Antibody substitutions against Eikenella dihydroneopterin aldolase

A loop phenylalanine, the second of a back-to-back pair, is the most distinctive residue of this site on Eikenella dihydroneopterin aldolase, an enzyme of folate biosynthesis. The rest of the site mixes charged side chains with nonpolar stretches of helix. All the structures and binding effects described here were computed, and none was measured.

Target sequence: MDTVFLHGLKAQTLIGVFDWERRQPQTVLLDIDIRADLGAAEKSDNVADTISYAEAAELVTAALAGQQFFLLEALAGYVAQLLLKHFPSCESVRIKAVKPGILPGVASVGVVMERGRVEAT

Starting antibody Fv: VH: EVQLVQSGAEVKKPGSSVKVSCKASGGKFSLQIISWVRQAPGQGLEWMGGIFPVIDDTNYAQKFQGRVTITADESTSTAYMELSSLRSEDTAVYYCARLKLGLAEKSIWGQGTLVTVSS VL: NFMLTQPHSVSESPGKTVTISCTRSSGRITYSLVYWYQQRPGSAPTTVIYRDDKRPSGVPDRFSGSIDSSSNSASLTISGLKTEDEADYYCQSRDFYTGHIVFGGGTKLTVL

Folding the sequences together gives this model.
Amino acid sequence: MDTVFLHGLKAQTLIGVFDWERRQPQTVLLDIDIRADLGAAEKSDNVADTISYAEAAELVTAALAGQQFFLLEALAGYVAQLLLKHFPSCESVRIKAVKPGILPGVASVGVVMERGRVEAT
Amino acid sequence: EVQLVQSGAEVKKPGSSVKVSCKASGGKFSLQIISWVRQAPGQGLEWMGGIFPVIDDTNYAQKFQGRVTITADESTSTAYMELSSLRSEDTAVYYCARLKLGLAEKSIWGQGTLVTVSS
Amino acid sequence: NFMLTQPHSVSESPGKTVTISCTRSSGRITYSLVYWYQQRPGSAPTTVIYRDDKRPSGVPDRFSGSIDSSSNSASLTISGLKTEDEADYYCQSRDFYTGHIVFGGGTKLTVL
Repeated sequence: MDTVFLHGLKAQTLIGVFDWERRQPQTVLLDIDIRADLGAAEKSDNVADTISYAEAAELVTAALAGQQFFLLEALAGYVAQLLLKHFPSCESVRIKAVKPGILPGVASVGVVMERGRVEAT
Repeated sequence: EVQLVQSGAEVKKPGSSVKVSCKASGGKFSLQIISWVRQAPGQGLEWMGGIFPVIDDTNYAQKFQGRVTITADESTSTAYMELSSLRSEDTAVYYCARLKLGLAEKSIWGQGTLVTVSS
Repeated sequence: NFMLTQPHSVSESPGKTVTISCTRSSGRITYSLVYWYQQRPGSAPTTVIYRDDKRPSGVPDRFSGSIDSSSNSASLTISGLKTEDEADYYCQSRDFYTGHIVFGGGTKLTVL
């Protein structure tokens, strides 16, 4: 099982439970690992046989700009489902979602979630 | 440069269905949430539902659940709203719109489609 | 879902200031962003305020938005009122849990 990844993706969304978090966008940092069989792309050298990380980045940033969340778990789950639905060849995804600098003495807080296909897992 | 162009006015009998189209030009259609909003004569705006085309994700107002079907055709950049079991109180202008959800600055509205339901 | 309550109508003279309220029935007004739309007769609505208090490009700075947590309301304020401001005004927010869009009942602004 191979991986296409995006690490350090910046996306703006509404995230958090405090009033100030509901009223202003925050930048979340995403590390996304998309697990798929890349054997066909390896043999064909054809972009149609792989998962475009550029397309994934555009999809995720566009989708999150139209959404709002209380919890990073909901955000990460939403991103995972979005990628699984959009890329039929994706077998599973791992999402690390990070809110930088929101607790005194803590550089960042975040979640890591893994999700596979409902029917295939 | 994004525009939403809707199908023309319709006159319908009670008990029938209507399907209004909304063709988008400009932008990336599949990444745009399209909402349907109606306005009865002299009344306010009423959200009916919406669709996120890229993942075929629909959401319907409870009032219209079971009567409304919202679909999208990515190949033609067109959203559709079908309302069944029409009654005279369904007489309204029906809008498709890219509403401000989350961070977007501007809404984009179609020109509206008058649907008249009369005996 | 919650309701957004607006006055049915307001009126004021040219050059004066008018404020249109938008009160949320349940949950806090700060749970979701508030948007304001202007609609003239025979036309589709247009945005005059987004994200509580911001103006899109092309909207005059005499339009302003605000949130009052203590009254659980949003407000649209139009200063230096002009006859061209005569229109219907709607607030709009989103129910976070259902994802549903909620419009206020609308306010007819008359400029006397």

HC and LC mark the antibody's heavy and light chains, and residues without either label belong to the target. Numbering runs sequentially along each chain and follows no antibody scheme. Each mutant was made from, and compared with, the working design, meaning the best one up to that point.

In the starting model, HC CDR1 and CDR2 lay against the target's helices around L59 and L82, while HC CDR3 reached Q12, P25 and A65. The LC covered D19, R22, R23 and the loop from Q67 to F70.

The first mutant combined LC T30V with LC L33N, and the modelled interface deteriorated sharply. In CDR1, LC T30 had hydrogen bonded to target D19, and LC L33 had rested against L14 and R23. The mutant could not be placed reliably on the target. Valine lacks threonine's hydroxyl and asparagine is much more polar than leucine, so either substitution could have been responsible.

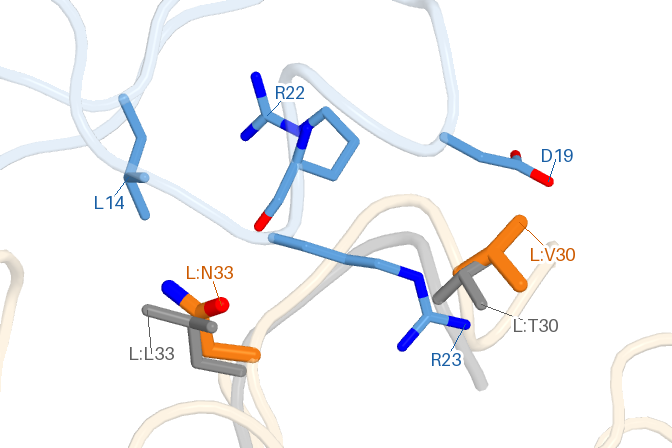
LC T30V and LC L33N near target L14, D19, R22 and R23, with old side chains gray, new ones orange and target residues blue. Here and below, any dashes link polar atoms that lie close in one sampled model; the discussion ignores those that don't recur across predictions.

With HC V54L and HC A104L, the modelled interface also became far poorer, and no dependable binding geometry emerged. HC V54 in CDR2 had sat against target L59 and H86, whereas HC A104 in CDR3 had no steady partner. Both substitutions added bulk, but their effects could not be separated.

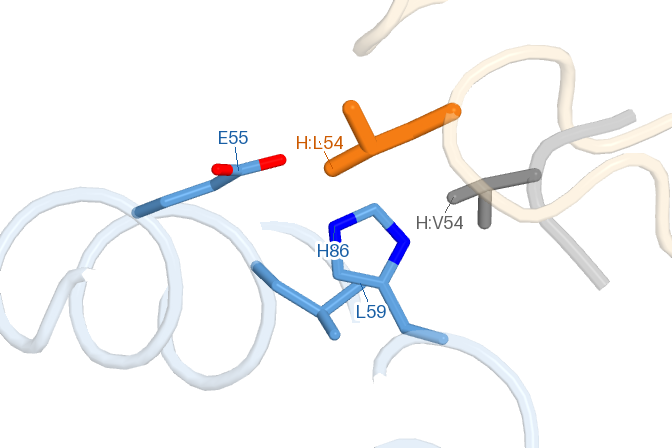
HC V54L beside target E55, L59 and H86.

HC A104V alone left the modelled interface essentially unchanged. Neither alanine nor valine kept up a contact with the target, which suggests there was room for a slightly larger side chain but little to gain from it. Framework residue LC I67 lost its contact with target R23 at no evident cost. The substitution was not kept.

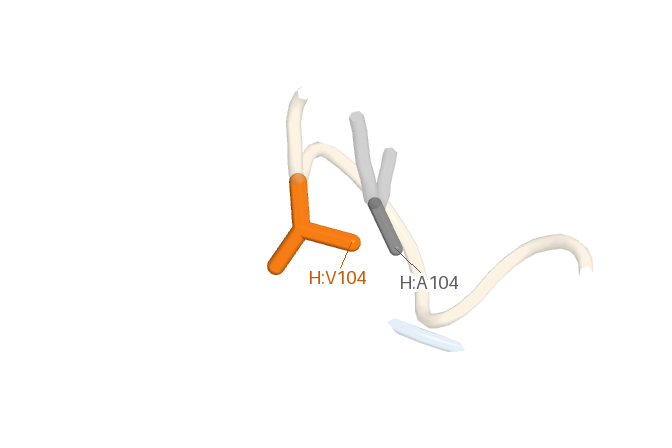
HC A104V, with no target residue near enough to be drawn.

Pairing HC V54L with LC L33I brought a large deterioration in the modelled interface. The original residues had touched target L59 and H86, and L14 and R23, respectively, and the mutant had no trustworthy placement. Both substitutions preserved nonpolar character, so shape may have mattered. HC V54L had now appeared in two poor mutants, though never by itself.

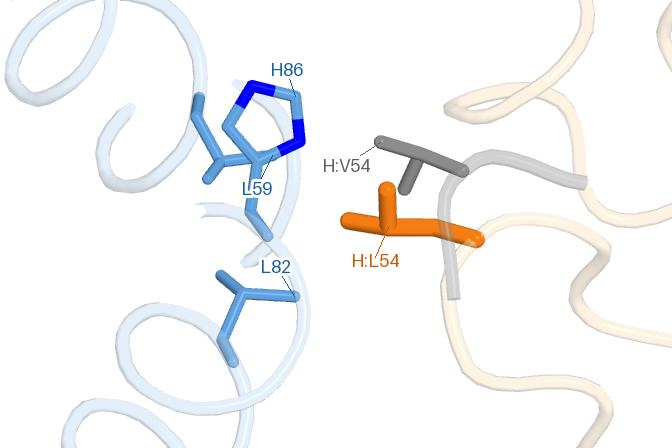
HC V54L with target L59, L82 and H86.

After HC L101N and LC Y31D, the modelled interface held about level. HC L101 in CDR3 had only grazed target A65 and G66, and asparagine still grazed G66. LC Y31 had made a backbone hydrogen bond to R22, while aspartate merely brushed R22 and Q68. The backbone bond between HC L103 and target A65 went too, so these bonds seemed dispensable here. Neither substitution was carried forward.

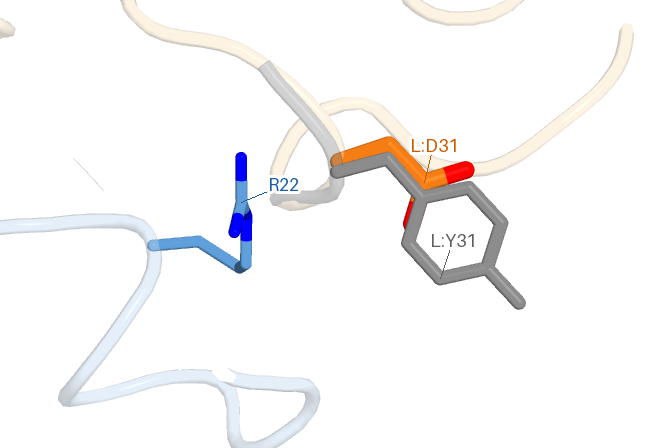
LC Y31D next to target R22.

LC T30Q came with LC Y97L, and the modelled interface deteriorated badly, leaving no credible pose. LC Y97 in CDR3 had hardly reached target F70, but LC T30 had both packed against D19 and hydrogen bonded to it. A short hydroxyl side chain may suit that aspartate better than valine or the longer glutamine, although neither replacement was tested alone.

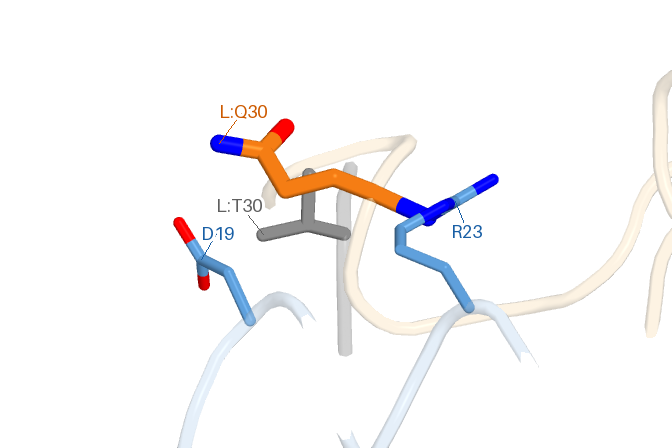
LC T30Q near target D19 and R23.

The single substitution HC L31A made the modelled interface deteriorate severely. This CDR1 leucine had spanned target E58, L59 and A62 on one face of a helix. Alanine's methyl group probably could not cover that surface, and the antibody no longer settled into a convincing position.

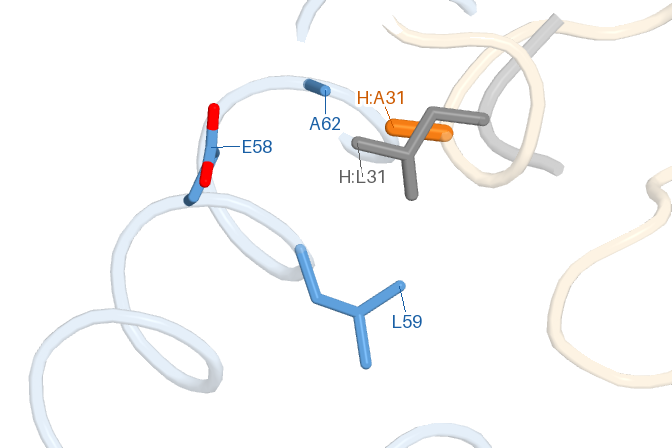
HC L31A against target E58, L59 and A62.

For HC I55L plus HC L103V, the modelled interface deteriorated, though less drastically. HC I55 had leaned on target L82 and K85, and HC L103 on Q12, P25 and A65. Altered branching or shorter reach could have loosened either patch, but the mutant's placement was too uncertain to tell. The starting antibody remained the working design.

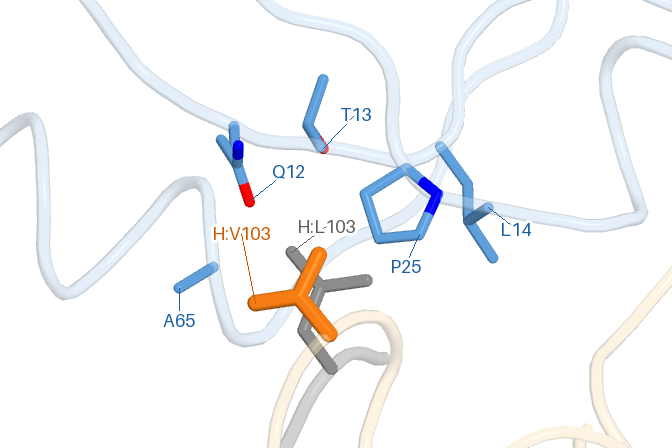
HC L103V among target Q12, T13, L14, P25 and A65.

With LC F96V, the modelled interface improved greatly. The CDR3 phenylalanine had contacted target Q68, F69 and F70, and valine kept Q68 and F70. Elsewhere, LC D53 gained a salt bridge to R23, and LC R94 a hydrogen bond to the backbone of G66. Removing the bulky ring may have let the LC sit more favorably against the target. This mutant became the working design.

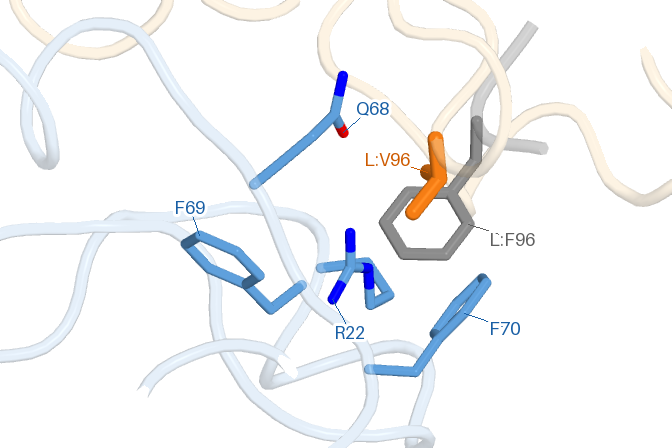
LC F96V beside target R22, Q68, F69 and F70.

HC L101D together with LC D52N improved the modelled interface, and both were kept. HC residue 101 skimmed target A65 and G66 before and after. LC D52 in CDR2, originally in a salt bridge with R23, by now scarcely touched it, and asparagine lay just as lightly against R22 and R23. LC L33 gained packing with P25 and LC R94 with Q68, while the LC D53 salt bridge disappeared. The benefit may have been indirect and could not be assigned to either substitution.

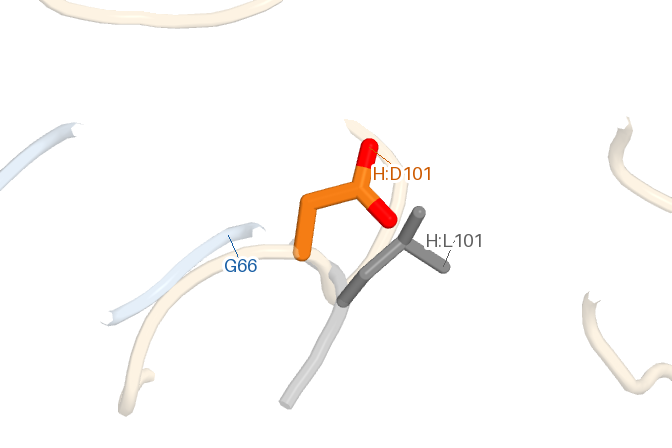
HC L101D near target G66.

LC V96L followed, and the modelled interface deteriorated steeply. Leucine touched target Q68 and F70 just as valine had, but LC T30 lost its hydrogen bond and packing with D19, and LC R94 its packing with Q68. In this background, the longer side chain may have displaced neighboring contacts. Valine stayed.

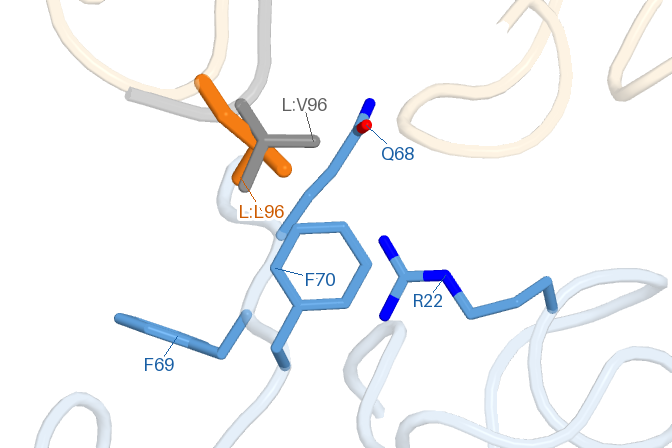
LC V96L with target R22, Q68, F69 and F70.

When HC G102L and LC Y97F were introduced, the modelled interface improved. The CDR3 glycine had only brushed target A65 and G66, whereas leucine nestled against T13, A65 and Q68 and formed a backbone-to-backbone hydrogen bond with A65. LC residue 97 lay against F70 with or without its hydroxyl. HC I33 also picked up G66, while LC L33 let go of P25. The added leucine packing seemed the likelier cause, though it was not isolated. Both substitutions entered the working design.

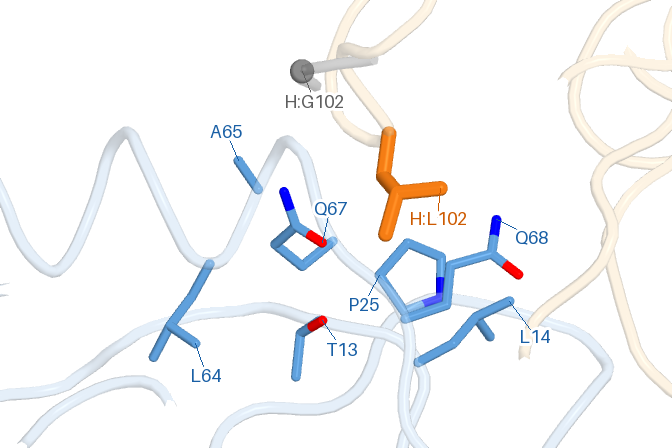
HC G102L among target T13, P25, A65 and Q68.

LC V96L was then tried in this background, and the modelled interface showed no real change. Valine and leucine each contacted target Q68, F69 and F70, and nothing was lost elsewhere. The earlier penalty therefore seemed to depend on the surrounding residues. The working design kept valine.

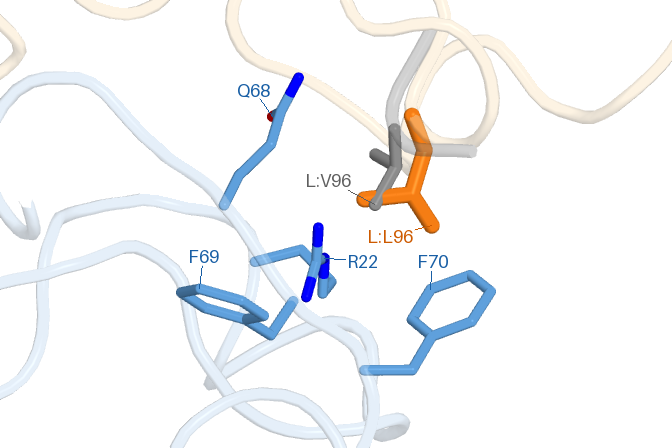
LC V96L near target R22 and the Q68 to F70 loop.

HC D101Y with LC R51W left the modelled interface about where it was. Tyrosine turned a faint touch on target A65 into real packing, and tryptophan lay against Q24 and P25, where the CDR2 arginine had just reached P25. The contacts did not explain why this extra packing brought no benefit, and neither substitution was retained.

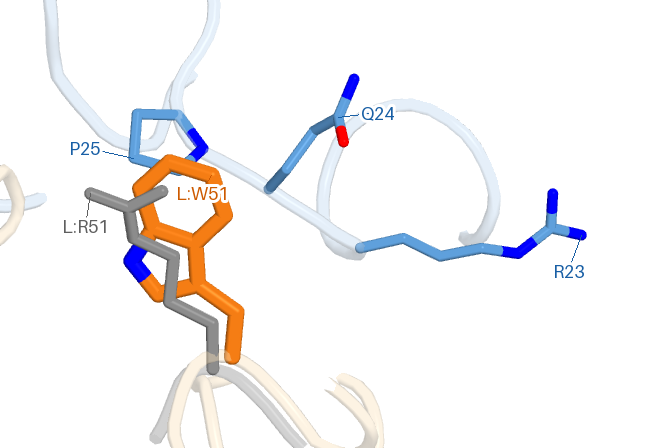
LC R51W beside target R23, Q24 and P25.

On combining HC V54W and HC L102D, the modelled interface deteriorated. Tryptophan spread over target E55, E58, L59 and H86, where valine had by then touched only L59, and L59 lost HC L31 as a partner while gaining HC I55. Aspartate kept the backbone bond to A65 and hydrogen bonded to Q68, but gave up leucine's packing with T13, A65 and Q68. Either a charge in that snug spot or crowding near L59 could account for the result. The pair was dropped.

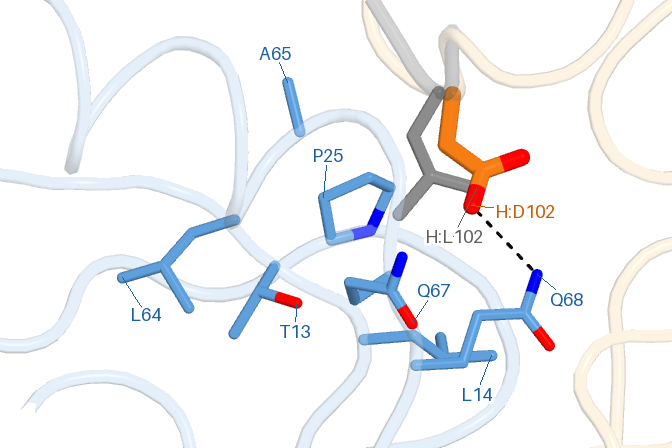
HC L102D among target T13, P25, A65 and Q68.

LC L33D alone caused a large deterioration in the modelled interface, with no reliable pose. Aspartate might look like a partner for target R23, but leucine had been packing against both that arginine and L14. Arginine has a hydrocarbon stem, and burying a carboxylate near a leucine is costly, so a well-fitting nonpolar surface probably mattered more than opposite charge.

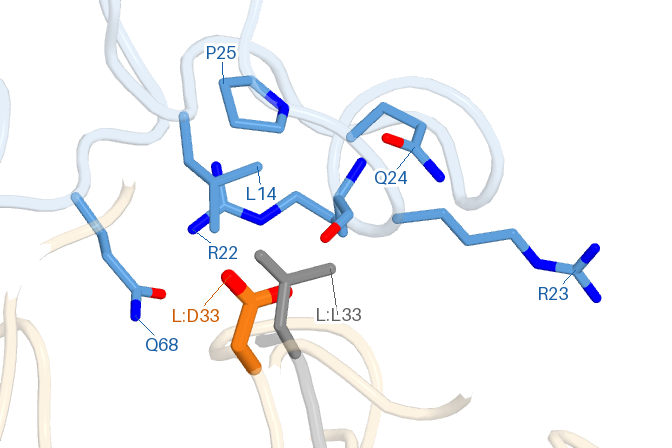
LC L33D near target L14, R22, R23 and P25.

The best design overall carried HC L101D, HC G102L, LC D52N, LC F96V and LC Y97F. Its modelled interface was greatly improved over the start and was predicted with confidence.

Final antibody Fv: VH: EVQLVQSGAEVKKPGSSVKVSCKASGGKFSLQIISWVRQAPGQGLEWMGGIFPVIDDTNYAQKFQGRVTITADESTSTAYMELSSLRSEDTAVYYCARLKDLLAEKSIWGQGTLVTVSS VL: NFMLTQPHSVSESPGKTVTISCTRSSGRITYSLVYWYQQRPGSAPTTVIYRNDKRPSGVPDRFSGSIDSSSNSASLTISGLKTEDEADYYCQSRDVFTGHIVFGGGTKLTVL

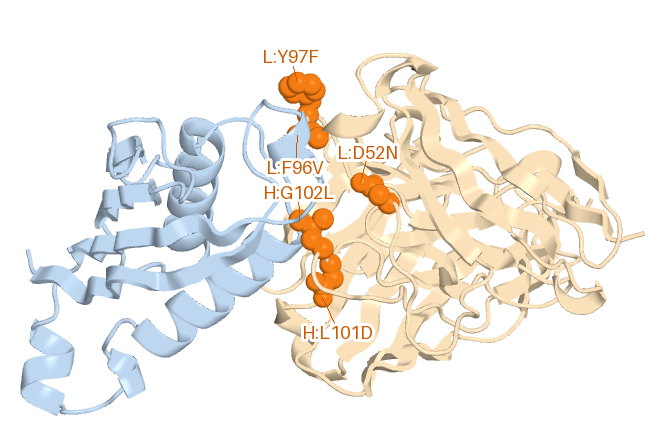
The whole final complex, with the target pale blue, the antibody pale orange and side chains that differ from the start as orange spheres.

Along the target's helices, the predictions favored nonpolar coverage. HC L31 spanned E58, L59 and A62, supported by HC F52 on A63, HC V54 on L59 and HC I55 on L82, K85 and H86, with HC K28 forming a salt bridge to E58. Around A65, the favored design placed leucines at HC 102 and 103, the former also supplying a backbone hydrogen bond.

On the LC side, the predictions favored leucine at 33 against target L14 and R23, and a compact valine at 96 against the Q68 to F70 loop, with LC F97 also meeting F70. Polar partners completed the site: LC R28 and LC T30 for D19, LC S32 for Q68, and LC R94 for the backbone of G66.

The clearest things to avoid in the models were alanine at HC 31, aspartate at LC 33 and phenylalanine at LC 96, where leucine was at best neutral. Paired substitutions also argued, less firmly, against replacing LC T30, enlarging HC V54 or putting aspartate at HC 102. Extra bulk at HC 101 and LC 51, or a valine at HC 104, brought no predicted gain.